Minibinder variants against a Uma2 family endonuclease

The starting design is an 87-residue minibinder that sits on a Uma2 family endonuclease from Thermomonosporaceae, pairing one strand with a target strand and laying a helix alongside.

Target sequence: MTATHEVPEEPPRVHADLREAFAALDVKPGFRAELVDGEISVSPPRDGRHETIVVAVDDWVREVHRLRLHRNLTLISPEGEYVPDGIAAPKGAFAGREWHSKPDGVAMVLEVTSGGSRDRKSAERDRGPKRRGYAAADIPLYLLIDRLEDKATIFSEPRGDDYTHSASVVLGEDLRIPAPLEGVLPTGEF

Starting binder: GIRVEQEPIREDGNPGYRYRVYPADPGEDSSTPFVVITILEDEDEDGIRSVLARFKVEKPSPYAEEAVRLMKRLVDEAIREVEERRR

Predicted complex (target, then binder):
Amino acid sequence: MTATHEVPEEPPRVHADLREAFAALDVKPGFRAELVDGEISVSPPRDGRHETIVVAVDDWVREVHRLRLHRNLTLISPEGEYVPDGIAAPKGAFAGREWHSKPDGVAMVLEVTSGGSRDRKSAERDRGPKRRGYAAADIPLYLLIDRLEDKATIFSEPRGDDYTHSASVVLGEDLRIPAPLEGVLPTGEF
Amino acid sequence: GIRVEQEPIREDGNPGYRYRVYPADPGEDSSTPFVVITILEDEDEDGIRSVLARFKVEKPSPYAEEAVRLMKRLVDEAIREVEERRR
């Protein structure tokens, strides 16, 4: 793990020890630390509406696809270290694995933005760098529930460092999720 | 090894501080920060206050670990202050 992880347009070099420094960072329980686009961010505990959405998506992947929404895990990619709000994968997919590893069978990653207009930087990370990071990790689907823009977006067909397809609905409307999950996600309770 | 400049800021309505972190040693690299730390007070839709923080690396530095320790202290202090105001 040496000095350059990416080829930025006009970059200062990112020190090779950034990941080691990040790994040594210890935050108060309930807070999340992520490494996105060369920046460490610490985010506050999630609120009840955020959790309600996560539970609803977990119910959907469980009932419709017999998967589980795994939470509180770090996904490591060449682009960063992310703590998604959920990772849709078979039950037991992470058993016996490093919690920093992407196991086989990850079908979808979920991010739910924080509520309120005062956390726009976090939402921008969900909309851009994290989307690219998940695509670079070859995760088939990225579901973004954007509370600030009042919409749900499904990104699919990853190629290189981004997804090539997307579809959006206003929150409250049904969202068609493409392969590999295929199905209709209701968002009326979001 | 580090020198820190603090300034109050407001970002999207969130009050807080920005900390520019420099090498303490005099030298050409000591004129620009190698890390910028941002600490903000956030408020959710229910009025519950908490802390947002960011640590952006501007350039490589042998003092990166010290800067991460500084971030941890600043975050912990900010959280403590927000929680004390709730009581």
């Amino acid at each position: 793990m040496t000095a350059t992880h990416e080829v930025p347009e006009e970059p200062p070099r990112v020190h090779a020890d950034l990941r080691e420094a990040f790994a040594a960072l210890d935050v108060k329980p309930g807070f999340r630390a992520e490494l996105v686009d060369g920046e460490i961010s610490v985010s506050p505990p999630r609120d009840g509406r955020h959790e309600t959405i996560v539970v609803a998506v977990d119910d959907w992947v469980r009932e419709v696809h017999r998967l589980r929404l795994h939470r509180n895990l770090t996904l490591i990619s060449p682009e960063g270290e992310y703590v998604p709000d959920g990772i849709a994968a078979p039950k037991g997919a992470f058993a016996g694995r490093e919690w920093h590893s992407k196991p086989d069978g990850v079908a979808m990653v979920l991010e739910v933005t924080s509520g309120g207009s005062r956390d726009r930087k976090s939402a921008e990370r969900d909309r851009g760098p994290k989307r690219r990071g998940y695509a670079a990790a070859d995760i088939p689907l990225y579901l973004l529930i954007d509370r600030l823009e009042d919409k749900a977006t499904i990104f699919s067909e990853p190629r290189g460092d981004d997804y090539t397809h997307s579809a959006s609905v206003v929150l409250g409307e049904d969202l068609r999720i493409p392969a590999p999950l295929e199905g209709v996600l209701p968002t009326g309770e979001f | 090894g580090i020198r820190v400049e603090q300034e109050p800021i407001r970002e999207d309505g969130n009050p807080g501080y920005r900390y520019r972190v420099y090498p303490a040693d005099p030298g050409e690299d000591s004129s620009t920060p190698f890390v910028v730390i941002t600490i903000l007070e956030d408020e959710d839709e229910d009025g519950i206050r908490s802390v947002l923080a960011r640590f952006k690396v501007e350039k490589p530095s042998p003092y990166a670990e010290e800067a991460v320790r500084l971030m941890k202290r600043l975050v912990d202090e900010a959280i403590r202050e927000v929680e004390e105001r709730r009581r």

On the binder's fourth strand, A53 and F55 make backbone hydrogen bonds to target V42 and I40, and R54 forms a salt bridge with target E39. The helix rests on target A21, L25, K28 and F31, while binder G13 and N14 reach the target loop at R118. All structures here are predictions, and the outcomes are computed from them rather than measured.

Each mutant is built on and compared with the template, the best design so far. Swaps always name binder residues.

1. D42->A/I79->Y. D42 grazes target P44 and R118, and I79, on the helix, lies against target K28 and F31. Predicted binding is reduced, so the starting design remains the template. A42 still brushes R118 and Y79 keeps both partners, which leaves the loss unexplained and its source uncertain.

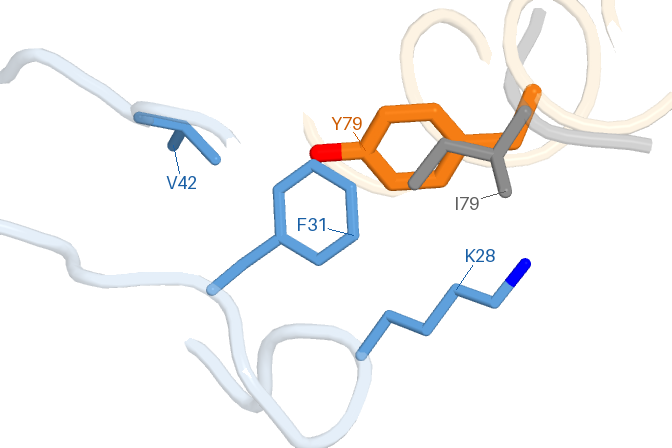
I79->Y beside target K28, F31 and V42, with the old side chain gray, the new one orange and target residues blue. Each close-up shows one of several predicted models, with close polar atoms joined by dashes; the text counts only contacts that most of the models share.

2. N14->D/P60->M. N14, on the second strand, hydrogen bonds to the backbone of target R118, and loop residue P60 rests on target H15. The pair is predicted to be deleterious and is dropped. D14 loses the hydrogen bond, and M60 only skims target H15 and D17. Either loosened contact could be responsible.

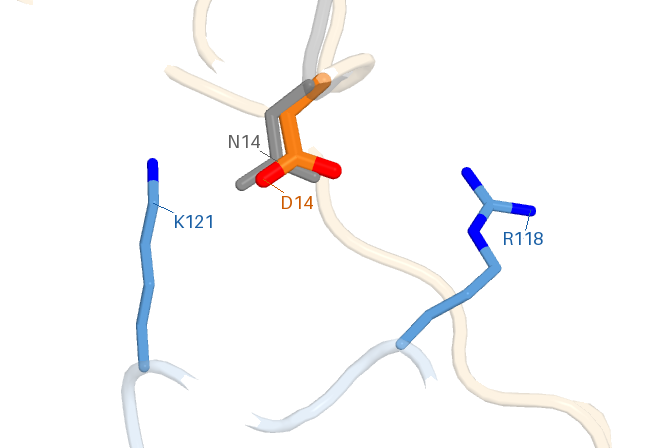
N14->D near target R118 and K121, with the old binder laid onto the new pose.

3. D42->V. The aspartate, on the third strand, has only glancing contact with target P44 and R118. Computed binding goes up, and this mutant becomes the template. The valine lightly touches target P44 and S117, while binder E43 gains a backbone hydrogen bond with S117 and binder D12 meets target R120. Removing the charge probably lets the strand settle against this loop.

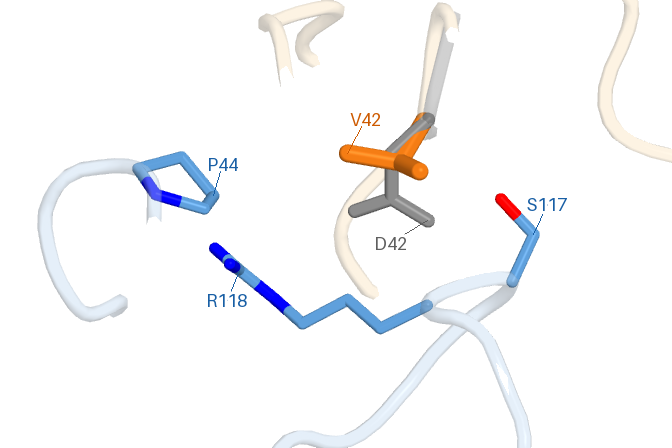
D42->V with target P44, S117 and R118.

4. V42->D/V51->R. Binder V42 brushes target P44 and S117, and V51, on the fourth strand, skims target F31, V42, S43 and P44. The swaps are predicted to destabilize the complex severely, and the template stands. The contacts gained in mutant 3 by D12 and E43 vanish, although E43 finds a salt bridge with target R118. Restoring aspartate would merely return to the start, so the larger loss suggests that R51 fits poorly in its mostly nonpolar surroundings.

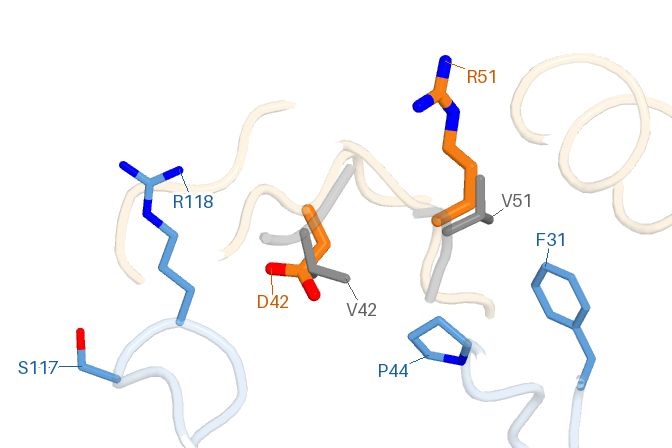
V42->D/V51->R with target F31, P44, S117 and R118.

5. E11->K/N14->S. E11, on the first strand, just reaches target K121, and in this template N14 hydrogen bonds to target S117. Predicted binding is unchanged, and neither swap is kept. K11 lies against target D119, and S14 bonds to the S117 backbone. Serine seems able to stand in for asparagine, while any gain from lysine may be offset by binder D12 nearing the like-charged D119.

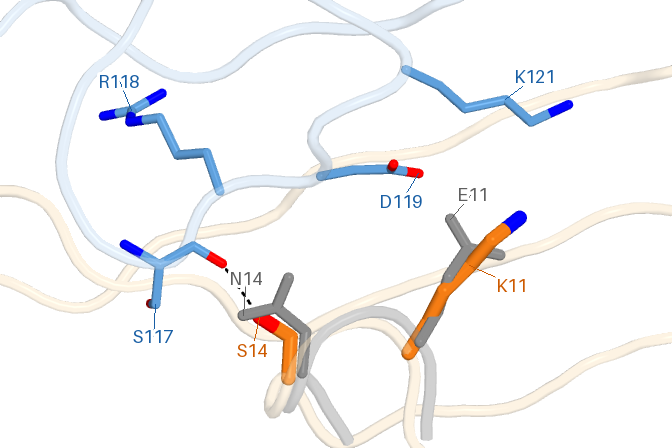
E11->K/N14->S with target S117, R118, D119 and K121.

6. A64->I/E65->H. Neither helix residue has a consistent contact with the target. Together the swaps are predicted to boost binding, and both enter the template. I64 now meets target L18, and H65 meets target A21. They probably cover more of the nonpolar face of this target helix, though their contributions cannot be separated.

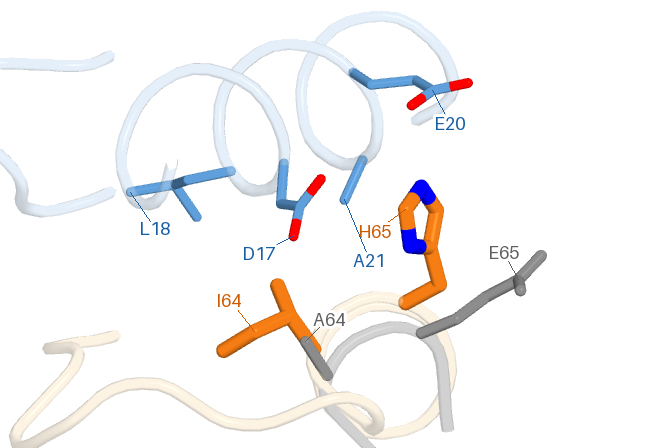
A64->I/E65->H with target D17, L18, E20 and A21.

7. A53->E/F55->D. Both residues pair with the target strand through their backbones, and the F55 ring sits against target L18 and I40. Computed binding goes down, so the template is retained. The backbone bonds survive, but D55 does not reach L18, and binder K56 and M71 lose target E39 and L25, respectively. The likely cost is placing acids against nonpolar side chains while giving up the ring.

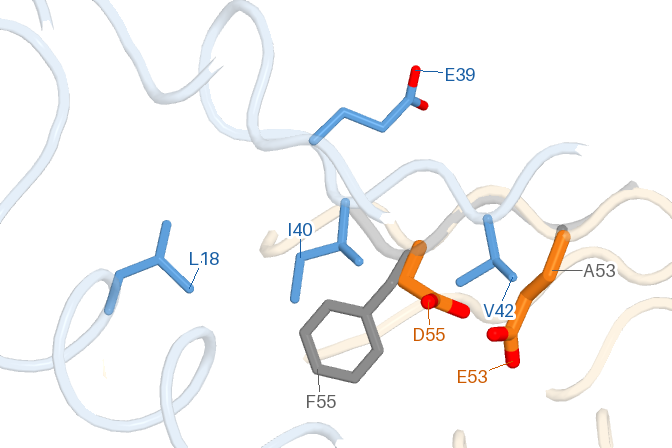
A53->E/F55->D with target L18, E39, I40 and V42.

8. N14->D/I79->W. N14 here leans on target R118 and bonds to its backbone, while I79 contacts target K28 and F31. The combination is predicted to be neutral and is not carried forward. D14 makes only faint contacts, W79 keeps both partners, and K28 trades its salt bridge with binder E83 for contact with binder D76. Unless the effects cancel, the N14 bond is dispensable and position 79 has room for a large ring.

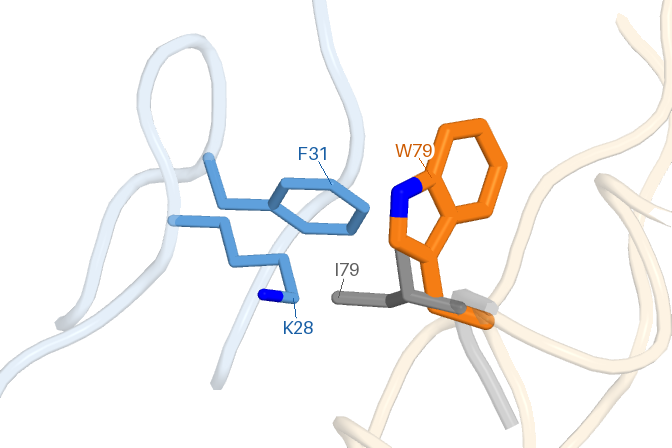
I79->W with target K28 and F31.

9. G13->W/A53->I. Loop residue G13 has no lasting target contact in this template, and A53 pairs with target V42. This mutant is predicted to diminish binding and is set aside. W13 grazes target R118 and I53 adds side-chain contact with target V42, but binder I64, V68 and K72 lose their holds on target L18, L25 and D26. Extra bulk at 53 may lever the helix away, although losing the flexible glycine could also matter.

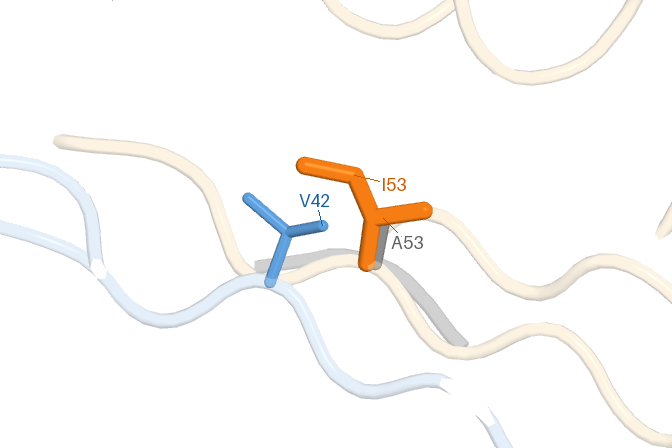
A53->I with target V42.

10. D44->N/E83->K. D44, on the third strand, presses against the like-charged target D47, and E83, on the helix, forms a salt bridge with target K28. Predicted binding is improved, making this the new template. N44 keeps the D47 contact, K83 has no stable partner on the target, and binder D76 meets K28. Relief of repulsion at D47 plausibly outweighs the lost bridge, but neither swap is tested alone.

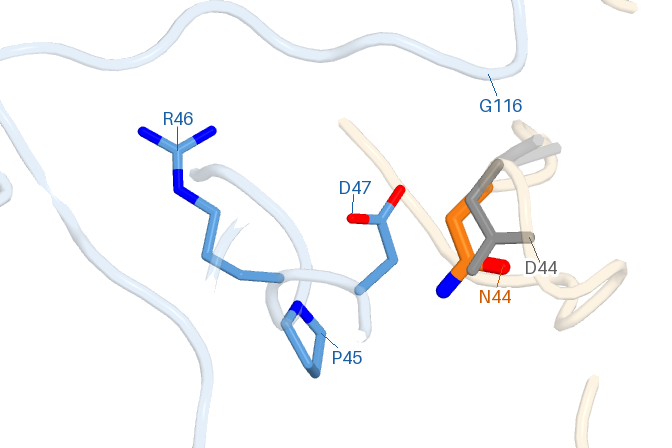
D44->N with target P45, R46, D47 and G116.

11. E45->D/I64->L. Loop residue E45 forms salt bridges with target R49 and R147 and contacts target D47 and G115, while I64 rests on target L18. Computed binding holds steady, and the template stays. D45 loses R49 but keeps R147 and bonds to the backbone of target G116. L64 touches target D17 as well as L18. These conservative swaps appear to trade comparable contacts.

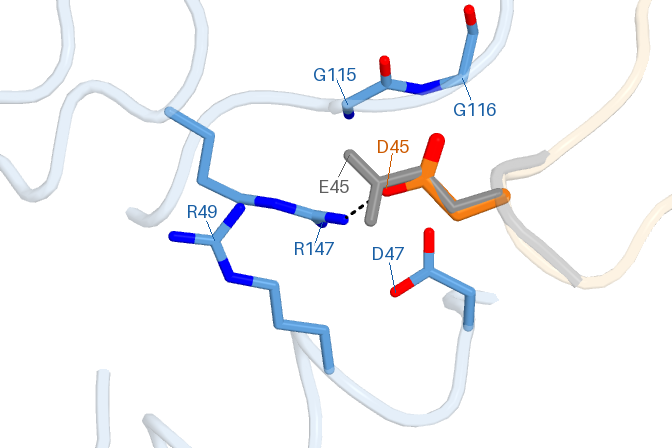
E45->D with target D47, R49, G115, G116 and R147.

12. V42->L/K56->H. Binder V42 sits against target S117, and K56, on the fourth strand, against target E39. The predicted effect is neutral, so neither is adopted. L42 extends to target D119, and H56 hydrogen bonds to E39, which loses its salt bridge with binder R54. The gains and the loss may balance.

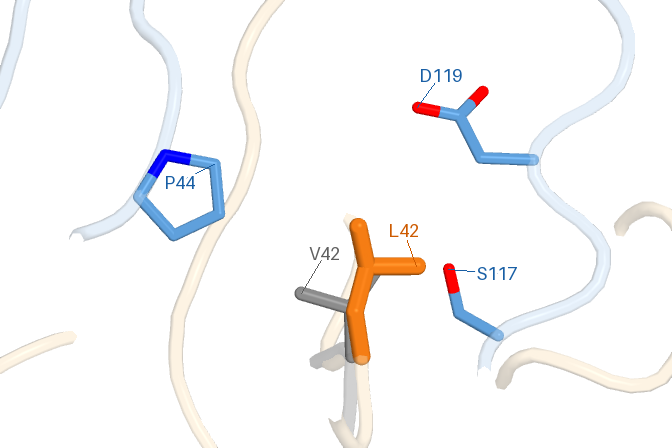
V42->L with target P44, S117 and D119.

13. E45->D/I79->L. E45 bridges target R49 and R147, and I79 lies on target K28 and F31. Predicted binding is essentially unchanged, and the template is kept. D45 again exchanges R49 for a bond to target G116, while L79 retains both partners. Leucine apparently supplies much the same nonpolar surface as isoleucine.

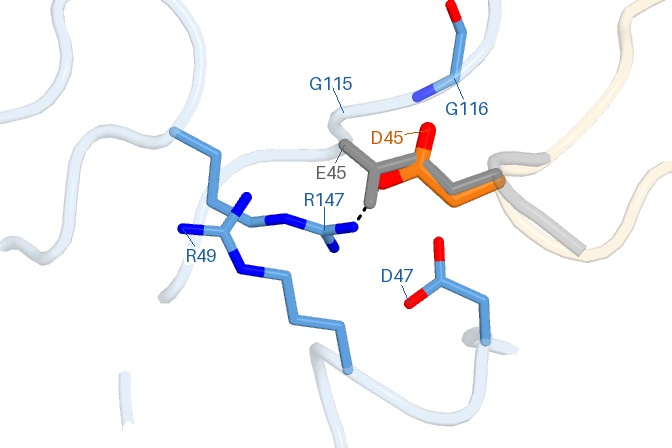
E45->D among target D47, R49, G115, G116 and R147.

14. E43->T/L52->N. E43 bonds through its backbone to target S117, and L52, on the fourth strand, leans on target D119. The swaps are predicted neither to stabilize nor to destabilize the complex and are left out. T43 preserves the backbone bonds, which presumably depend little on the side chain. N52 replaces packing with a hydrogen bond to D119, seemingly an even exchange.

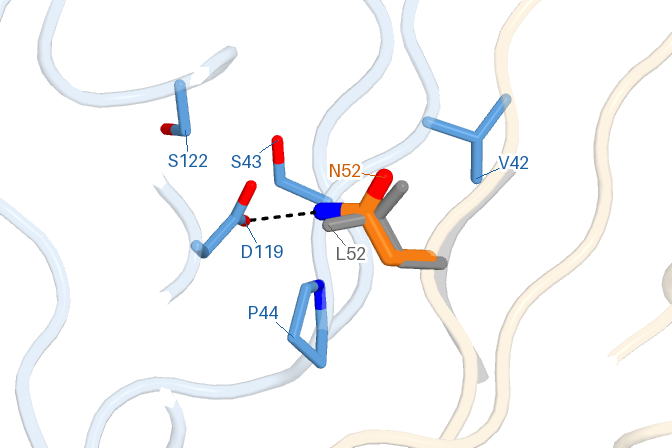
L52->N with target V42, S43, P44, D119 and S122.

15. V42->T. The valine rests against target S117. Computed binding stays level, and the template keeps valine. T42 only brushes target P44 and S117. Threonine has a similar shape and no charge, which may be why its added polarity is tolerated.

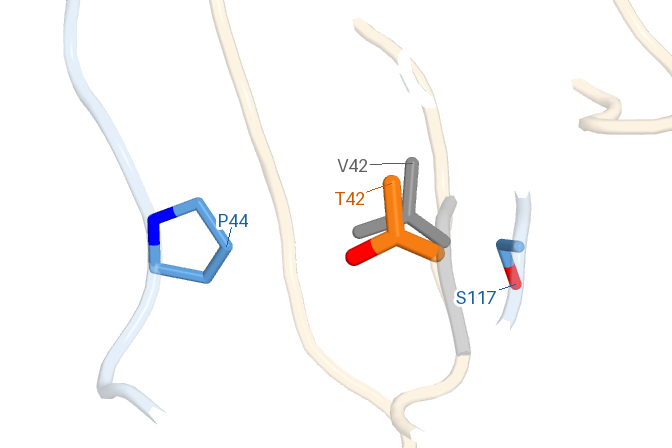
V42->T with target P44 and S117.

16. F55->R. The phenylalanine lies against target L18 and I40 and pairs with the I40 backbone. This swap is predicted to be strongly deleterious and is rejected. The mutant cannot be placed reliably on the target, so its contacts are unknown. Together with mutant 7, it suggests that this nonpolar patch needs a hydrophobic partner and suits neither charge.

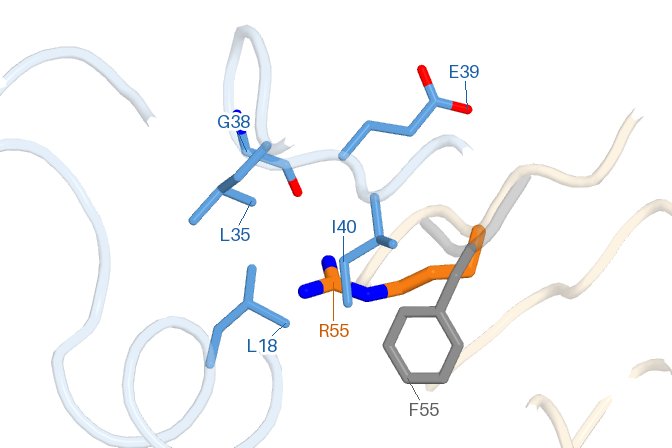
F55->R laid onto the template's pose, with target L18, L35, G38, E39 and I40.

17. V42->A/E45->Q. Binder V42 contacts target S117, and E45 pairs with target R49 and R147. Predicted binding is about the same, leaving the template in place. A42 just reaches target R118, while Q45 stays on target G115 and hydrogen bonds to R147. Losing the salt bridges may be offset by ending the repulsion between E45 and target D47.

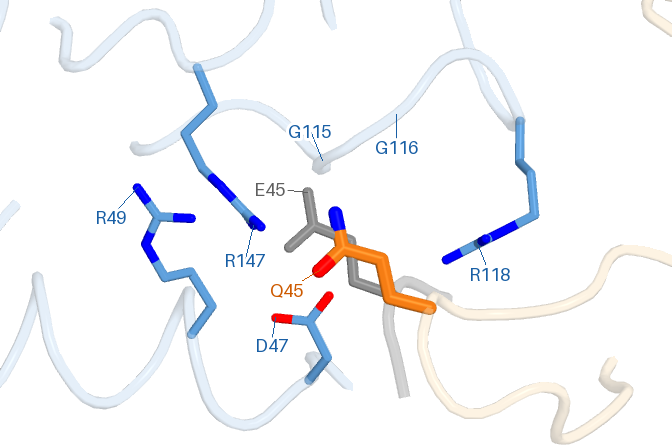
E45->Q with target D47, R49, G115, G116, R118 and R147.

The best design overall is mutant 10, which carries D42->V/D44->N/A64->I/E65->H/E83->K. Its predicted binding is greatly improved over the start, and its interface is modelled with confidence.

Final binder: GIRVEQEPIREDGNPGYRYRVYPADPGEDSSTPFVVITILEVENEDGIRSVLARFKVEKPSPYIHEAVRLMKRLVDEAIREVKERRR

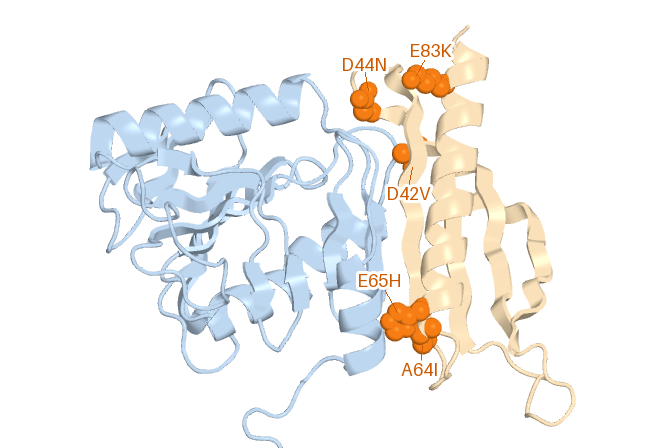
The final complex, with the target pale blue, the binder pale orange and side chains that differ from the start as orange spheres.

Against this target, the predictions favor backbone pairing through binder positions 53 and 55, with a hydrophobic ring at 55 covering target L18 and I40. On the binder helix, they favor isoleucine or leucine at 64, tested alongside histidine at 65. Position 79 accepts isoleucine, leucine or tryptophan, while tyrosine appears only in a pair with reduced predicted binding.

Along the target loops, they favor an uncharged residue at binder position 42, a backbone bond from 43 to target S117, and probably a neutral amide at 44 beside target D47. Position 45 accepts an acid or amide that reaches target R147. The clearest things to avoid are charge at 55 and aspartate at 42. Paired swaps also argue, less firmly, against arginine at 51 and bulky or acidic residues at 53.